Scientist: The surface this nanobody covers on ubiquitin-related modifier 1 is a stretch of strands and neighbouring loops, mixing hydrophobic and charged side chains.

The target sequence: MSSKAKLEEIPITVDFSGGLEMLFDNQRRHSISLPAKDTEGKPVTIAFLIDYICKKLMKDPRTDLFVLDNHIRPGILVLINDADWELEGEEAYEIQPNDNILFVSTLHGG

The starting nanobody: DVQLQASGGGSVQAGGSLRLSCVASQNLSSSTVMGWYRQVPGSQRERVALIVNNIIVYAGSVEGRFTISRDNAKNSIYLQMNNLKPEDSAVYYCRANPGGDYWGQGTQVTVSS

The predicted pose of the binder on its target:
Amino acid sequence: MSSKAKLEEIPITVDFSGGLEMLFDNQRRHSISLPAKDTEGKPVTIAFLIDYICKKLMKDPRTDLFVLDNHIRPGILVLINDADWELEGEEAYEIQPNDNILFVSTLHGG
Amino acid sequence: DVQLQASGGGSVQAGGSLRLSCVASQNLSSSTVMGWYRQVPGSQRERVALIVNNIIVYAGSVEGRFTISRDNAKNSIYLQMNNLKPEDSAVYYCRANPGGDYWGQGTQVTVSS
């Protein structure tokens, strides 16, 4: 049903901090709309979002500062609505309308 | 389960300072995300500051003026608010997410010009 695919989009915000914003022209907050389902009809997840970020949002070609081996680079903290993504299912978390996803690099230690 | 008790709000003149405290009813791991949020009537709550382990994130509007800190021995987080402005007036809430989502009752901050 073509109308079904066009009727469902999910508004979210994505934030970058800890130096990651430099990959996105120093813009920390991004308001985006995702399709509710992928091309296989499955709900979109954090894994989908990570790919979207690399292909659609990133302004800097150094994608290896964000992803490594198709996963978020070690040392990047991922918060889903300000909760550690490990509590929510990591890459498999199904994105909900009005979610806030925060990516924070720990590059400057601490 | 976890109860959070916020305190330290009050009325101050612009340029003044306040220190908010949030005490948890039980010991929470430093890996628990905790933070402060604020809300004015008719608006959504907005993130002010988060702390998790040694990582701290501030809203841009408060960076350089507010400082979040944690005292694990007292099961507490704090928000030191300096150089307060009228636009900082709000109810401030603390939050913890150790595997469930817990909120304090809020404390009013009023900044007069």
């Amino acid at each position: 049903m073509s109308s079904k695919a066009k009727l469902e989009e999910i508004p979210i915000t994505v934030d970058f901090s800890g130096g990651l914003e430099m990959l996105f022209d120093n813009q920390r907050r991004h308001s985006i709309s995702l399709p509710a389902k992928d091309t296989e009809g499955k709900p979109v997840t954090i894994a989908f979002l990570i790919d979207y970020i690399c292909k659609k949002l990133m302004k800097d070609p150094r994608t290896d500062l964000f992803v490594l081996d198709n996963h978020i680079r070690p040392g990047i903290l991922v918060l889903i609505n300000d909760a550690d993504w490990e509590l929510e299912g990591e890459e498999a978390y199904e994105i909900q309308p009005n979610d806030n996803i925060l990516f924070v690099s720990t590059l400057h230690g601490g | 389960d976890v109860q959070l008790q916020a305190s330290g709000g009050g009325s101050v003149q612009a340029g003044g300072s306040l220190r908010l405290s949030c005490v948890a009813s039980q010991n929470l791991s430093s890996s628990t995300v905790m933070g402060w949020y604020r809300q004015v009537p008719g608006s959504q709550r907005e993130r002010v500051a988060l702390i998790v382990n040694n990582i701290i994130v501030y809203a841009g509007s408060v960076e350089g003026r507010f400082t979040i800190s944690r005292d694990n021995a007292k099961n507490s987080i704090y928000l030191q608010m300096n150089n307060l402005k009228p636009e900082d007036s709000a109810v401030y809430y603390c939050r913890a997410n150790p595997g469930g989502d817990y909120w304090g009752q809020g404390t009013q901050v009023t900044v007069s010009s």

How do they meet?

Colleague: Every structure and outcome here is a computational prediction, not a measurement. Numbering runs sequentially along each chain, without an antibody scheme. The binder's Y37, R47, L50 and R95 converge on target D82, while its V33, I55 and V57 cover hydrophobic strand residues. Each variant is made from the parent sequence, the best so far, and only improvements carry forward.

Scientist: How does L50->D + P98->K fare against the parent sequence?

Colleague: It fares far worse in the prediction, with no reliable placement on the target. In CDR2, L50 rests against target D82, so aspartate there plausibly brings charge repulsion. P98 in CDR3 has no stable contact, but its replacement may contribute too.

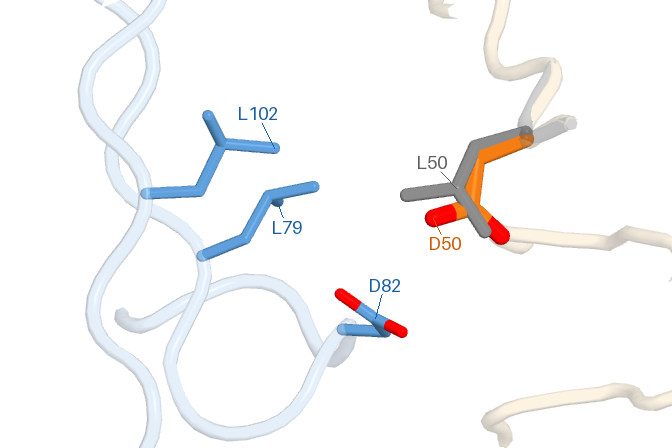
L50->D overlaid on the parent pose near target L79, D82 and L102, with the old side chain gray, the new one orange and target residues blue. Each close-up shows one of several predicted models, with close polar atoms joined by dashes; a bond that most other predictions lack is treated as absent in the text.

Scientist: Does R95->Q make a better or a worse binder?

Colleague: A far worse predicted binder. This CDR3 arginine forms a salt bridge with target D82 and a hydrogen bond to the backbone of target N81. Neutral glutamine cannot supply the charge, which may be why no convincing complex emerges.

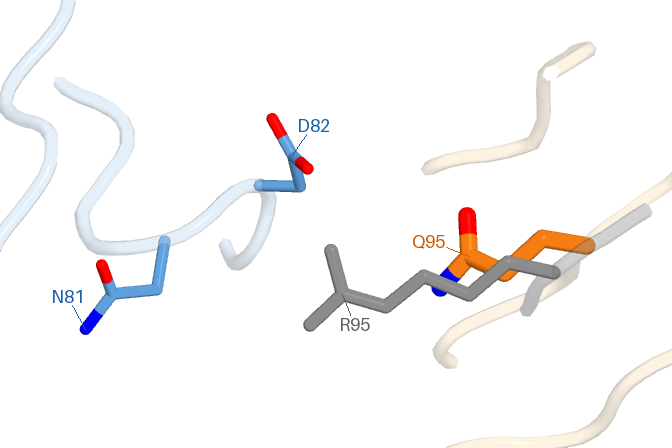
R95->Q beside target N81 and D82.

Scientist: What would you expect from P98->W?

Colleague: Expect much weaker binding, likely. Proline has no steady partner, and tryptophan only grazes target L87. The contacts don't explain so large a drop.

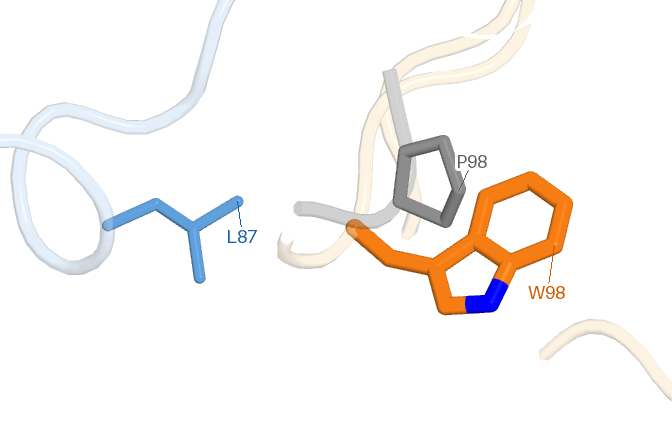
P98->W beside target L87.

Scientist: How's binding affected by I55->V?

Colleague: As modelled, it isn't, really. This CDR2 isoleucine lies against target L77 and T106, and the smaller valine against V104 and T106, apparently a fair exchange. The parent sequence keeps I55.

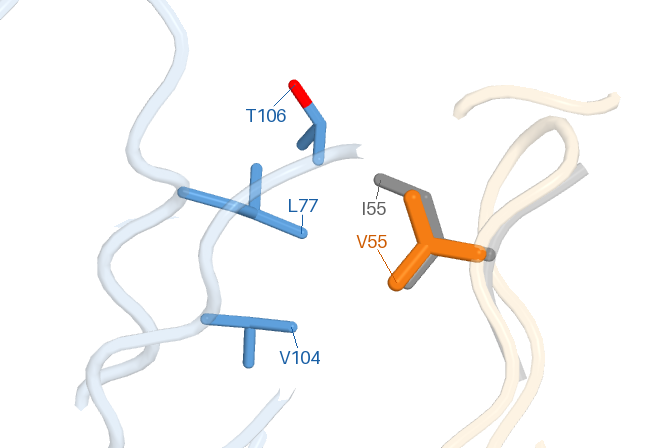
I55->V with target L77, V104 and T106.

Scientist: Is V52->K + N97->F an upgrade or a downgrade?

Colleague: A large predicted downgrade. V52 in CDR2 just brushes target L77, and N97 in CDR3 brushes target D82, A83 and L87. With both enlarged, the binder has no dependable pose, and this pair alone cannot tell us which mutation is responsible.

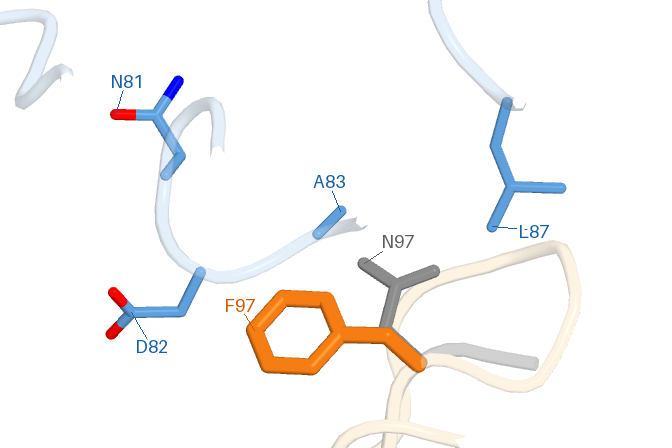
N97->F overlaid on the parent pose near target N81, D82, A83 and L87.

Scientist: How does L50->I + V57->T fare?

Colleague: Far worse, by prediction, with no trustworthy docking. Binder L50 meets target D82, and V57 in CDR2 covers target L102 and V104. Threonine would put a hydroxyl against that greasy pair, a possible cost, though neither mutation is isolated.

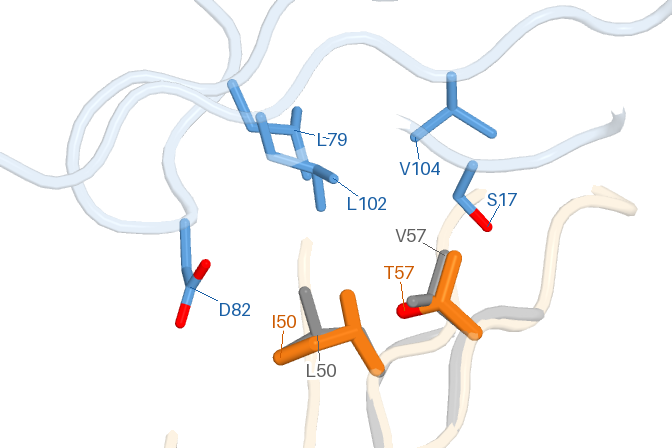
L50->I + V57->T overlaid on the parent pose near target D82, L102 and V104.

Scientist: Does V52->K alone make a better or a worse binder?

Colleague: A better predicted binder, and it becomes the parent sequence. Where valine hardly reaches target L77, lysine lies against it and adds a salt bridge to target D84. Its hydrocarbon stem and charged tip seem to suit this boundary between hydrophobic and acidic surface. That points to N97->F as the trouble in the earlier pair.

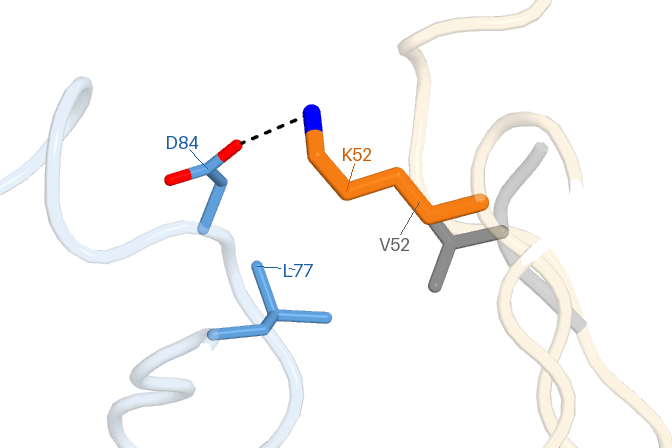
V52->K with target L77 and D84.

Scientist: What would you expect from L50->A?

Colleague: Expect much weaker binding, probably. No clear bound arrangement remains. Alanine may be too short to fill the space leucine occupies against target D82.

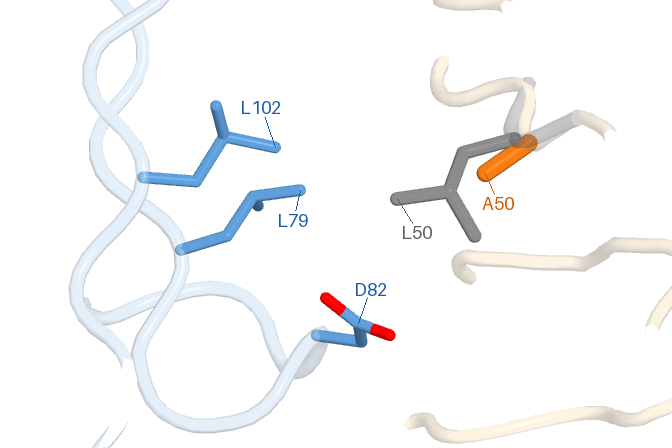
L50->A overlaid on the parent pose near target L79, D82 and L102.

Scientist: How's binding affected by L50->W + N97->L?

Colleague: Very negatively, in the prediction. In the parent sequence, L50 touches target D82 and N97 now rests on target A83, whereas the variant cannot be placed reliably. Tryptophan may crowd the interface, but the new leucine could also be at fault.

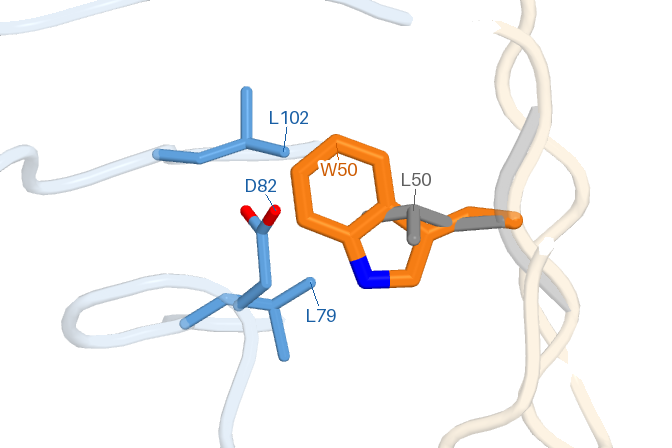
L50->W overlaid on the parent pose near target L79, D82 and L102.

Scientist: Is L50->G + I55->G an upgrade or a downgrade?

Colleague: A steep computed downgrade, with the pose left uncertain. The glycines remove the side chains covering target D82 and target L77, V104 and T106, respectively, and may also loosen CDR2.

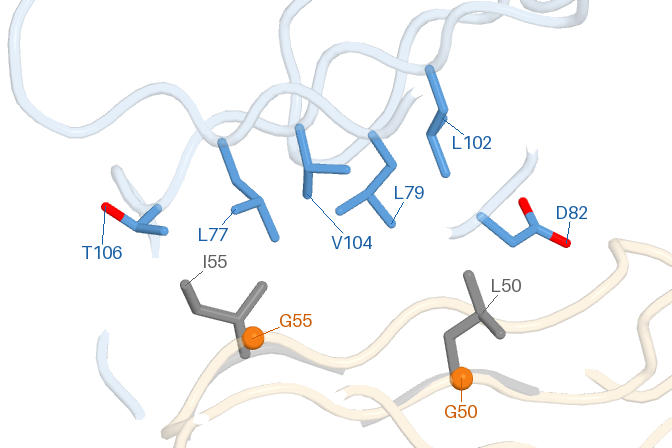
L50->G + I55->G overlaid on the parent pose near target L77, D82, V104 and T106.

Scientist: How does V33->I fare?

Colleague: Far worse, as modelled. This CDR1 residue contacts target L79 and D84 both before and after, but binder R95 loses its salt bridge to target D82. The extra carbon may disturb that pairing indirectly.

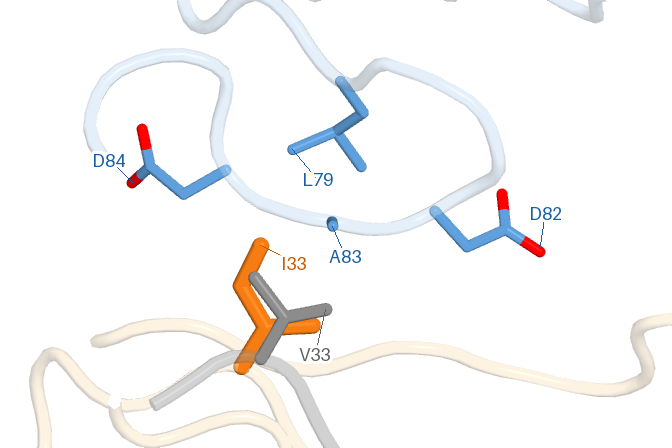
V33->I with target L79, D82, A83 and D84.

Scientist: Does K52->L make a better or a worse binder?

Colleague: A worse one, by prediction. Leucine keeps the contact with target L77 but loses the salt bridge to target D84, suggesting that lysine's charge matters beyond its packing.

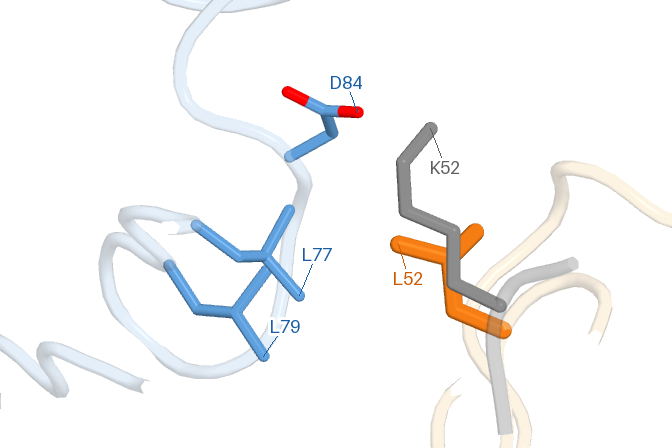
K52->L with target L77, L79 and D84.

Scientist: What would you expect from L50->Q + V57->T?

Colleague: Expect far weaker binding, likely. The hydrophobic side chains facing target D82, L102 and V104 turn polar, and no credible complex results. Both variants containing V57->T fare badly, but both also change binder position 50.

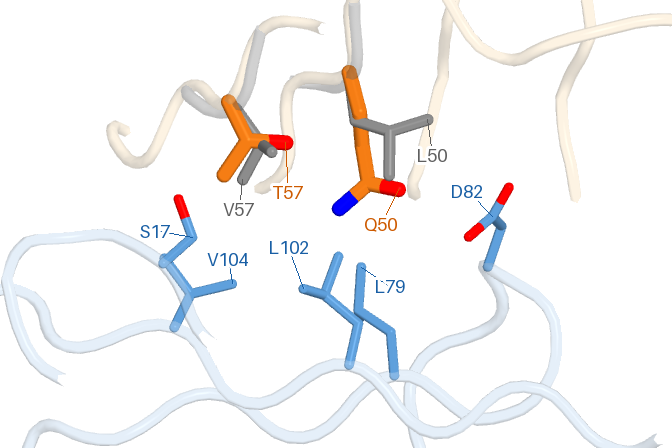
L50->Q + V57->T overlaid on the parent pose near target D82, L102 and V104.

Scientist: How's binding affected by V33->F + Y58->L?

Colleague: Very negatively, as computed. Phenylalanine adds target A83 to valine's contacts with L79 and D84, while leucine in CDR2 loses tyrosine's faint touch on target R28. The binder shifts: its K52 gains a salt bridge to target E86, and its R47 settles against target D82 and away from the like charge of target R29. However, R47 loses its salt bridge to target D15, and binder Y37 its hydrogen bond to D82. Those losses seem to outweigh the gains, though neither mutation can be blamed alone.

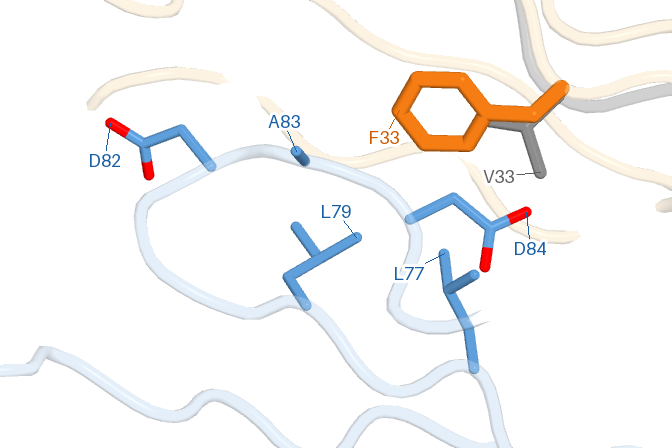
V33->F, with the parent binder overlaid on the new pose, near target L79, D82, A83 and D84.

Scientist: Is L50->I + I55->V an upgrade or a downgrade?

Colleague: A predicted upgrade, and both mutations enter the parent sequence. Isoleucine sits against target D82 as leucine does, while valine keeps target L77 and T106 but gives up V104. These contacts don't explain the gain. I55->V is neutral in an earlier background, which is not enough to credit L50->I. Since isoleucine is tolerated here, V57->T becomes the likelier culprit in L50->I + V57->T.

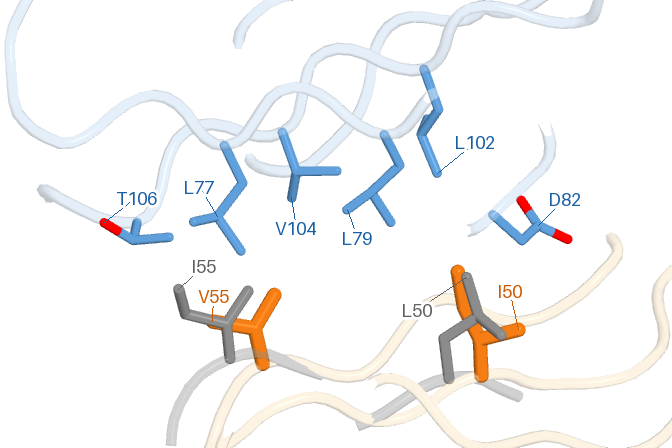
L50->I + I55->V with target L77, D82, V104 and T106.

Scientist: How does K52->W fare?

Colleague: It fares worse in the prediction. Tryptophan covers target L77 and L79, and binder V33 gains contact with L79. But the salt bridge to target D84 disappears, and binder I50 comes away from target D82. Extra hydrophobic contact apparently doesn't compensate.

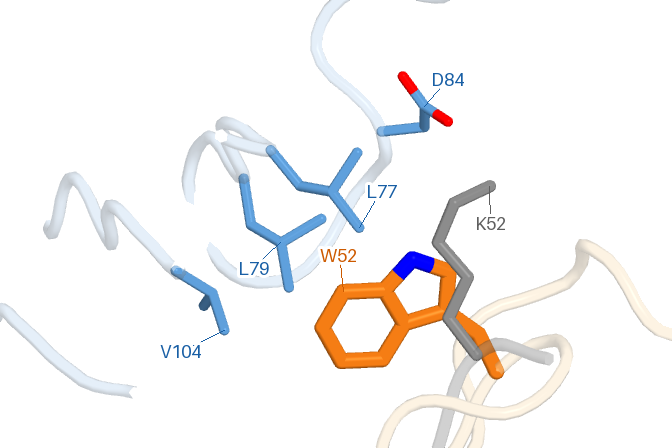
K52->W with target L77, L79, D84 and V104.

Scientist: Which design is best overall?

Colleague: The one carrying L50->I + V52->K + I55->V. It is predicted to be far better than the start, with a confidently modelled interface.

Its sequence: DVQLQASGGGSVQAGGSLRLSCVASQNLSSSTVMGWYRQVPGSQRERVAIIKNNVIVYAGSVEGRFTISRDNAKNSIYLQMNNLKPEDSAVYYCRANPGGDYWGQGTQVTVSS

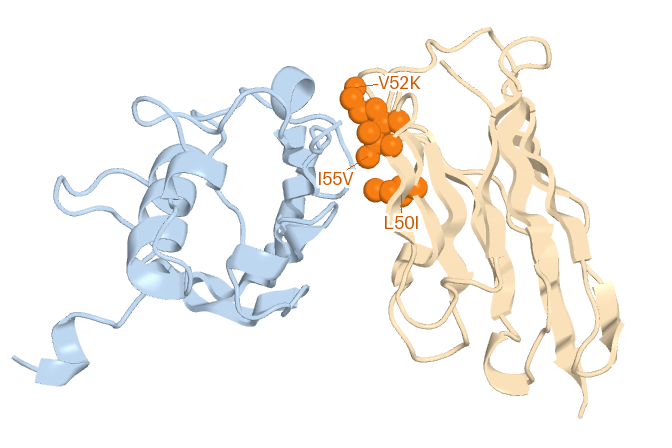
The final complex, with the target pale blue, the binder pale orange and side chains that differ from the start as orange spheres.

Scientist: What does this target want from a binder?

Colleague: The predictions favor surrounding target D82 with salt bridges from binder R47 and R95, a hydrogen bond from Y37, and a medium aliphatic side chain, isoleucine or leucine, at 50. At binder position 52 they favor lysine, which reaches both target L77 and D84. Valines at binder 55 and 57 suit the patch formed by target L77, L102, V104 and T106. Framework salt bridges from R47 to target D15 and from E63 to target R28 add to the modelled interface, though no variant mutates these residues or Y37.

They disfavor removing the binder's charge at 52 or 95, enlarging V33, shrinking position 50 to alanine, or putting tryptophan at 98. Polar residues at 50 or 57, tryptophan at 50 and large hydrophobic residues at 97 also look risky, although that evidence comes only from paired mutations.